# Nanobody design against PTS lactose/cellobiose transporter subunit IIA

The target is PTS lactose/cellobiose transporter subunit IIA from Erysipelotrichia: MHGLELISFKIINHVGAARDKFIEAIAAAKKNDFPLAEKLLKEGEAQFIIGHRAHTELIQQDVRSESVVMSLLLTHAQDQLMSAEAFKIIASELIDVYKRINNV

The starting binder is a nanobody, numbered sequentially along its chain: QVQLVESGGGLVQVGGSLRLSCVVSGSDFSKSLIGWYRQAPGKRREMVADILPDGYIMYAGSVKGRFTISRDNAKKTSYLQMNNVKPEDTGVYYCRLLYDEPYWGQGTQVTVSS

Backbone model:
Amino acid sequence: MHGLELISFKIINHVGAARDKFIEAIAAAKKNDFPLAEKLLKEGEAQFIIGHRAHTELIQQDVRSESVVMSLLLTHAQDQLMSAEAFKIIASELIDVYKRINNV
Amino acid sequence: QVQLVESGGGLVQVGGSLRLSCVVSGSDFSKSLIGWYRQAPGKRREMVADILPDGYIMYAGSVKGRFTISRDNAKKTSYLQMNNVKPEDTGVYYCRLLYDEPYWGQGTQVTVSS
Repeated sequence: MHGLELISFKIINHVGAARDKFIEAIAAAKKNDFPLAEKLLKEGEAQFIIGHRAHTELIQQDVRSESVVMSLLLTHAQDQLMSAEAFKIIASELIDVYKRINNV
Repeated sequence: QVQLVESGGGLVQVGGSLRLSCVVSGSDFSKSLIGWYRQAPGKRREMVADILPDGYIMYAGSVKGRFTISRDNAKKTSYLQMNNVKPEDTGVYYCRLLYDEPYWGQGTQVTVSS
């Protein structure tokens, strides 16, 4: 059954898209385009929610009998989710920093 | 219509090298997991290598260090470089594309001779 593979792939794809948006939001804030930065942050958050929901589905699965390859995929999904969550926080904080620098 | 076409199979001597190609059409290749599987006569199809859109790569233990998977998103093509081949590498090699459901190619025969 490919259910765990598809769930893991869904997490990786959505949290990756989220992280890309958070990085783009930081770049927009560096250029003082704060409306774009906020829009990109919101888009990244929407993608992150989808990935996080898929992770909830993963938690409900029994993975005790999975192969070494499948264990690596599950681990990769979790490490990408943690990375995206860190960038969510970092993007929000850096937008605030750039606003203060420009008295916005 | 998703189509996968493998090529590059053939006869290769033990210790030799061979490069397989998989050309994909009718899909969003850049967002898909691309994999290579193989099947020897009388055996189950087994995973050889996977490459994810983010560049993450996984290999079966039996081929790690000898085989290299890669992808070229512009050409919608995946490659499997097979080095230092062994008799147990003989089989039909299949390309797999996964996004929402799996798609398979027709397979290409690899035969390792002594």

All structures and binding effects described here are computed predictions, not experimental measurements.

## The CDR loops and their surroundings

Round 1 makes four swaps in the binder: K31Y in CDR1, L52Y and Y56R in CDR2, and Y99F in CDR3. L52 rests against target I12 and Y56 against target H76, while K31 and Y99 only graze the target around F9 and N13. The combination is predicted to destabilize the complex severely. No reliable binding arrangement emerges, and the loss cannot be assigned to any one swap.

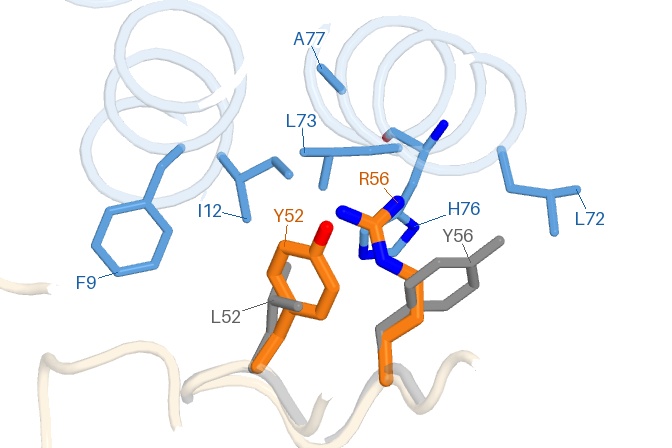
Y56R and L52Y, overlaid on the earlier pose near target F9, I12, L73 and H76, with old side chains in gray, new ones in orange and target residues in blue. Dashes in these pictures mark polar contacts in a single prediction; the text counts only contacts that most of the models share.

Round 2 tests P102E at a CDR3 position where the proline has no lasting contact with the target. Predicted binding is essentially unchanged, and the starting design stays. The glutamate only brushes target M1, probably too peripheral a contact to matter.

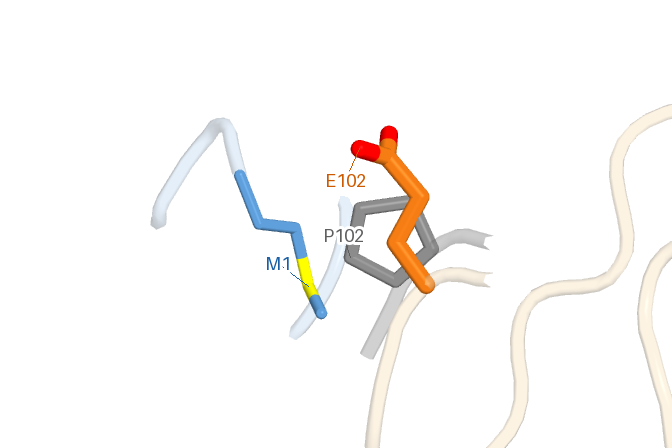
P102E beside target M1.

## CDR2 and the charges around target E5

In round 3, D50Y replaces a CDR2 aspartate that lies close to the like-charged target E5. The modelled interface deteriorates sharply. The variant has no well-defined docked position, even though the swap removes an apparent repulsion. A large aromatic ring may be hard to accommodate here, or the acid may help organize the binder's own surface.

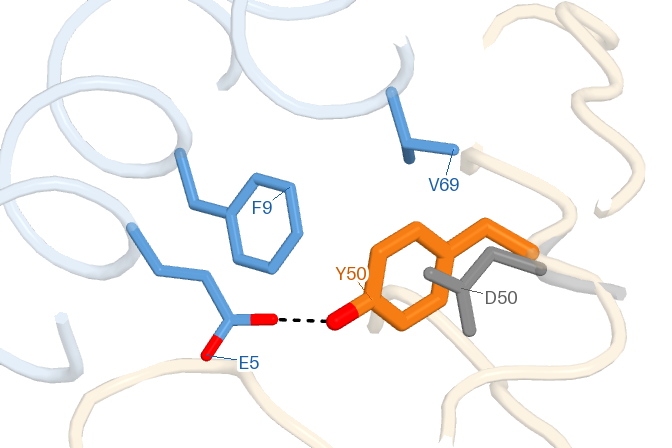
D50Y with target E5, F9 and V69.

Round 4 applies Y56E to the CDR2 tyrosine that lies against target H76. This is predicted to diminish binding greatly, and the binder can no longer be placed with confidence. Glutamate lacks the broad, flat surface that tyrosine offers a histidine ring, which may explain the loss.

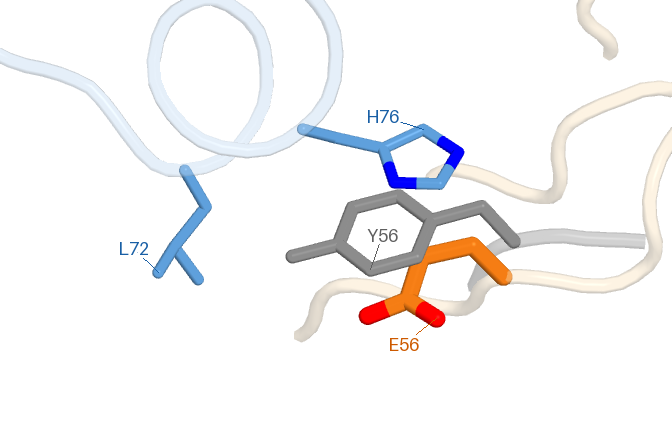
Y56E with target L72 and H76.

Round 5 introduces M58F in CDR2, where methionine contacts the hydrophobic target residues V69 and L73. The swap is predicted to destabilize the complex strongly, leaving its geometry uncertain. Both side chains are nonpolar, so shape is the likely issue: a rigid ring may not fit where methionine does.

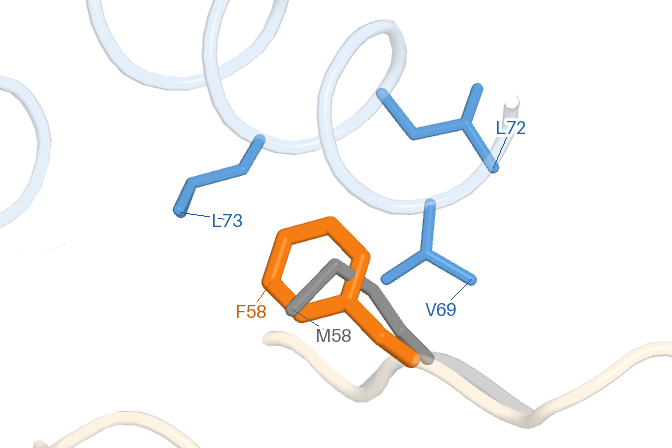
M58F with target V69, L72 and L73.

Round 6 turns to CDR3 with R96L, replacing the arginine that forms a salt bridge with target E5. The modelled interface deteriorates badly, with no dependable pose. Leucine cannot pair with a carboxylate, and removing the positive charge probably leaves target E5 and the nearby binder D50 uncompensated.

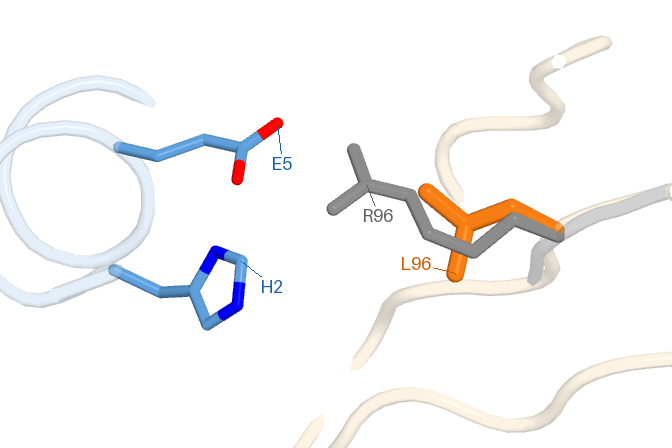
R96L overlaid on the earlier pose, with target H2 and E5.

In round 7, P53L changes the CDR2 proline that sits against target F9. A large loss of binding is predicted, and no convincing complex forms in the model. Leucine may crowd this spot or alter the loop's shape, but there are no reliable contacts to distinguish these possibilities.

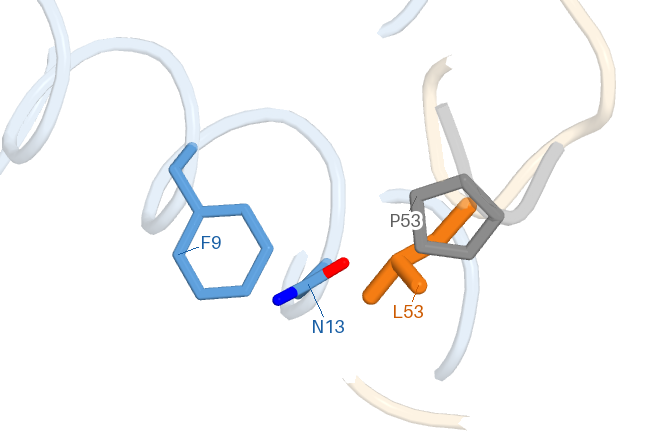
P53L with target F9 and N13.

## The hydrophobic surface from target F9 to L73

Round 8 combines L33F, D50E, M58L and P102E. In the starting design, CDR1 residue L33 touches target F9, D50 sits near target E5, M58 meets target V69 and L73, and P102 has no stable partner. Together the swaps are predicted to stabilize the complex, and all four enter the best design so far.

F33 reaches both F9 and L73 on the target, and L58 adds L72 to the V69 and L73 contacts. E50 remains near the like-charged E5, and E102 just reaches target H2. Binder L98 also gains contact with F9, while P53 loses it. Broader hydrophobic packing is a plausible reason for the gain, although no swap is isolated here and P102E alone made little difference earlier.

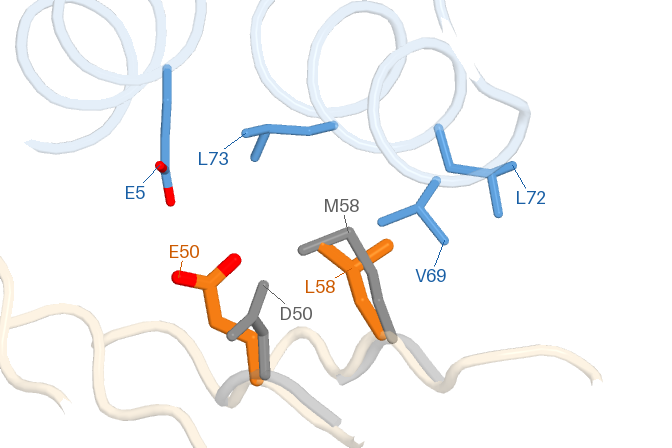
M58L and D50E with target E5, V69, L72 and L73.

Round 9 pairs Y56N with R96S, replacing the ring against target H76 and the salt-bridge partner of target E5. The pair is predicted to diminish binding drastically, and the model settles on no clear placement. Their separate effects are unknown, but the result agrees with the single swaps at both positions: short polar side chains supply neither an aromatic face nor a positive charge.

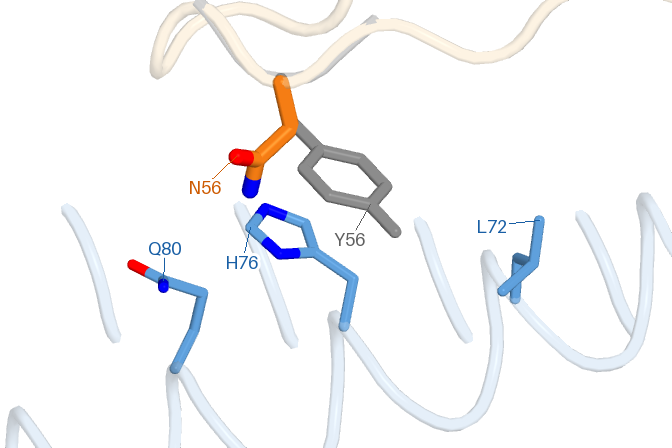
Y56N overlaid on the earlier pose, with target L72, H76 and Q80.

Round 10 makes K31Y, F33I, E50H and L52H. Beforehand, the backbone of K31 hydrogen-bonds to target N13, F33 covers target F9 and L73, E50 neighbors target E5, and L52 touches target I12. The modelled interface deteriorates severely, and the binder's position becomes unreliable. A smaller side chain at 33 and a more polar one at 52 could weaken the hydrophobic packing, but any of the four swaps may contribute.

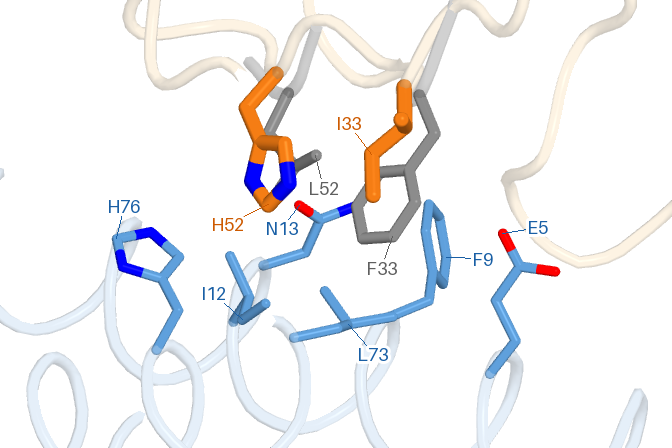
F33I and L52H overlaid on the earlier pose, with target residues including F9, I12 and L73.

## CDR1, CDR3 and the target helix from E5 to N13

Round 11 tests K31L alone, at the residue whose backbone bonds to target N13. The modelled interface is about as good as before, and K31 is retained. Leucine keeps the same hydrogen bond, as expected for a contact that does not use the side chain.

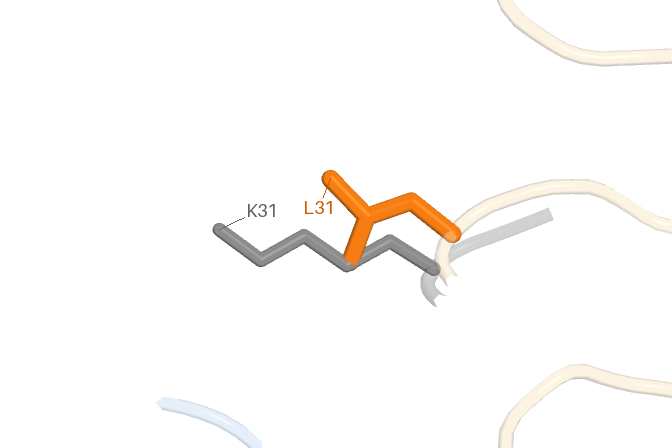
K31L, with no target residue close enough to be drawn.

Round 12 makes two CDR3 swaps, R96K and Y99L. R96 pairs with target E5, and Y99 by now rests on target F9. The two are predicted to boost binding, and both are carried into the best design so far. K96 preserves the salt bridge and L99 still contacts F9, while binder E102 now lies near the like-charged E5. These contacts do not explain the gain or show which swap produces it, but they indicate that lysine can supply the charge at 96.

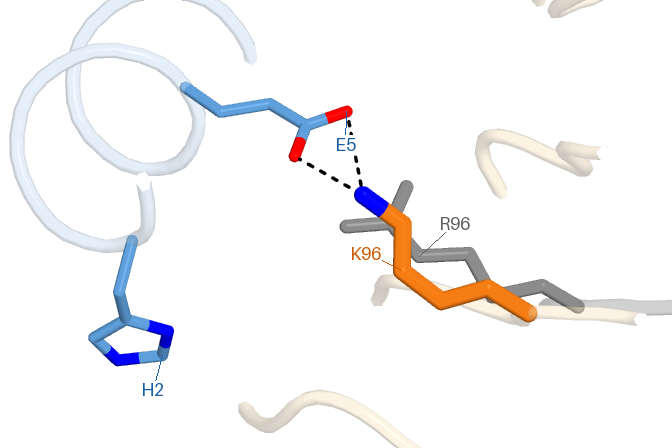
R96K with target H2 and E5.

In round 13, P53S replaces a proline that now makes only a glancing contact with target N13. The modelled interface improves, and this variant becomes the best design so far. S53 hydrogen-bonds to N13, suggesting that a small hydroxyl side chain suits the neighboring amide. The packing also shifts: binder F33 gains target I12 and leaves E5 and L73, and binder L98 loses target L6. The benefit may therefore reflect both the new bond and this adjustment.

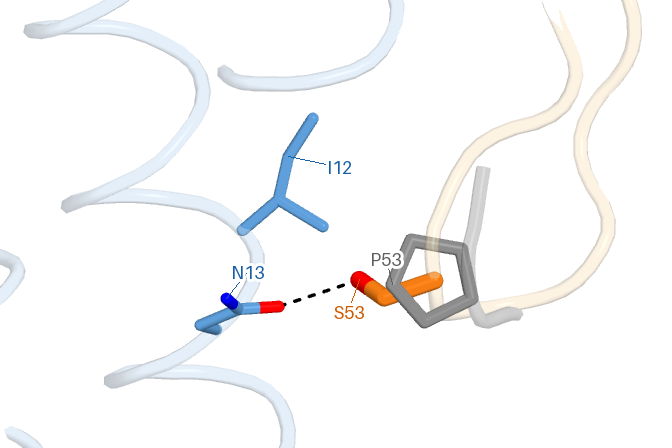
P53S with target I12 and N13.

Round 14 applies L99F to a CDR3 leucine that now lightly touches target L6 and F9. Predicted binding stays about level, so L99 remains. Phenylalanine makes fuller contact with F9 without a clear benefit, which suggests that this position tolerates nonpolar side chains of different sizes.

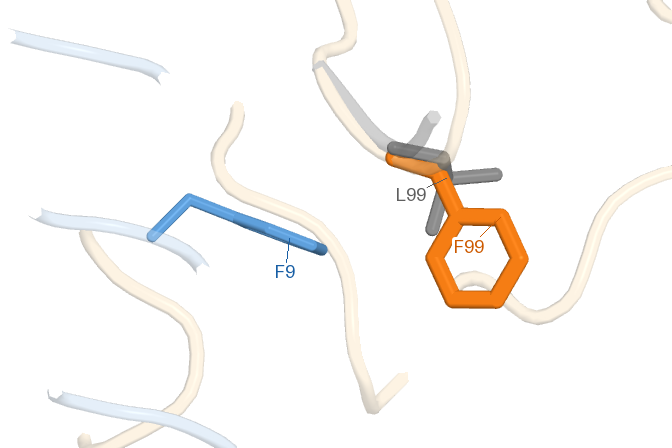
L99F beside target F9.

## CDR2 and its polar partners

Round 15 combines E50Y, S53M, Y59I and E102L. E50 and E102 both lie near target E5, and E102 also contacts and hydrogen-bonds to target H2. S53 bonds to target N13, and Y59 skims target V69. The set is predicted to destabilize the complex greatly.

Y50 lies against E5 and hydrogen-bonds to it, M53 spreads over F9, I12 and N13, I59 still skims V69, and binder L98 regains target L6. However, L102 touches H2 without a hydrogen bond, and both bonds to N13, from position 53 and the K31 backbone, disappear. Those polar losses may outweigh the added packing and the removal of like charges, though the four effects cannot be separated.

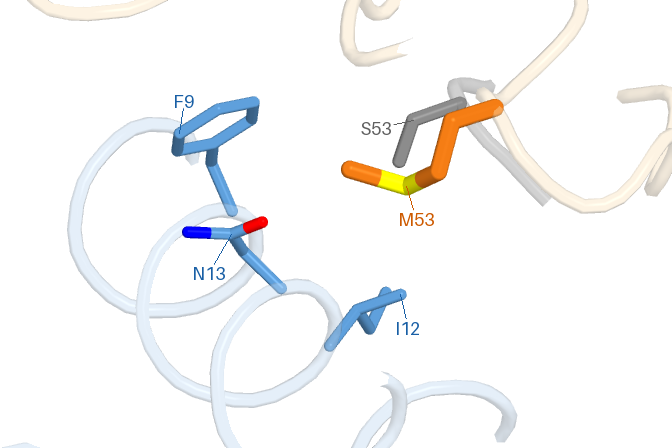
S53M with target F9, I12 and N13.

Round 16 tries S53Y alone, replacing the serine bonded to target N13. The swap is predicted to diminish binding, and S53 stays. Tyrosine lies against target I12 and N13 and hydrogen-bonds to the I12 backbone instead. The extra surface apparently does not make up for serine's fit with N13, consistent with the poor results for variants carrying leucine or methionine here.

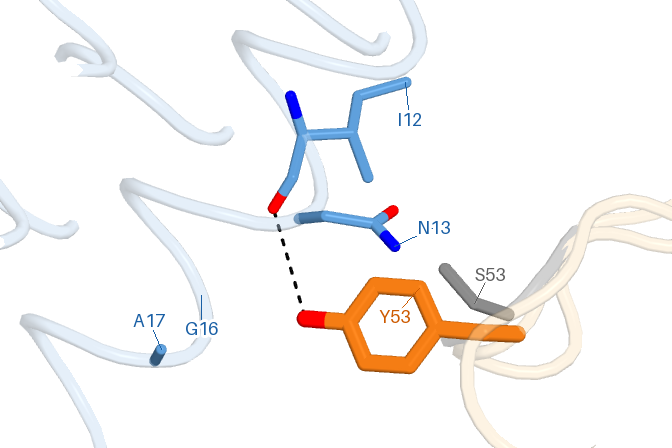
S53Y with target I12, N13, G16 and A17.

Round 17 makes Y56Q, again at the tyrosine against target H76. The modelled interface deteriorates steeply, and no trustworthy pose is found. Neutral glutamine fails much as glutamate does, so the missing ring is a likelier cause than charge alone.

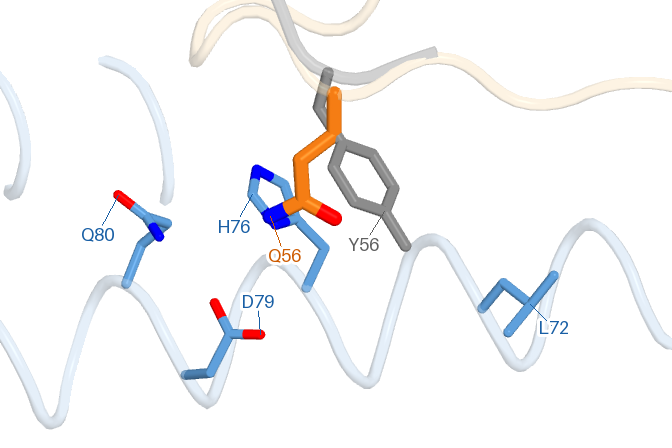
Y56Q overlaid on the earlier pose, with target L72, H76, D79 and Q80.

## What the target wants from a binder

The best design overall comes from round 13 and carries L33F, D50E, P53S, M58L, R96K, Y99L and P102E. It is predicted to bind far better than the starting design, with a confidently modelled interface.

Its sequence is: QVQLVESGGGLVQVGGSLRLSCVVSGSDFSKSFIGWYRQAPGKRREMVAEILSDGYILYAGSVKGRFTISRDNAKKTSYLQMNNVKPEDTGVYYCKLLLDEEYWGQGTQVTVSS

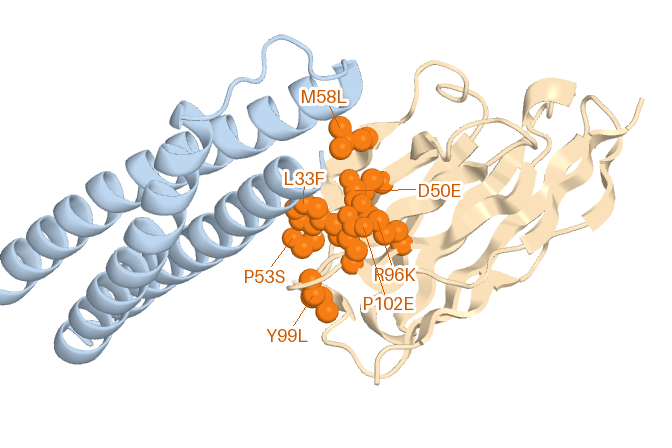
The whole final complex, with the target in pale blue, the binder in pale orange and the side chains that differ from the start as orange spheres.

The predictions favor a well-fitted hydrophobic center across the target's helices. Binder F33 covers target F9 and I12, and binder L98 meets target E5 and F9. Framework residue M47 contacts target V69, L52 contacts target L73, and L58 spans target V69, L72 and L73. Position 58 accepts leucine or methionine, whereas phenylalanine is strongly disfavored.

Around that center, the predictions favor lysine or arginine at binder position 96 to pair with target E5, a small serine at 53 to bond with target N13, and tyrosine at 56 against target H76. Binder D54 also hydrogen-bonds to H76, and E102 to target H2, though neither bond is tested in isolation. Positions 31 and 99 allow some variety, with position 31 reaching N13 through its backbone.

The changes to avoid are removing the positive charge at 96, replacing the ring at 56 with a non-aromatic polar side chain, and adding bulk at 53. An acid at 50 is also best kept despite its closeness to target E5, since every variant with tyrosine or histidine there is predicted to bind much more weakly.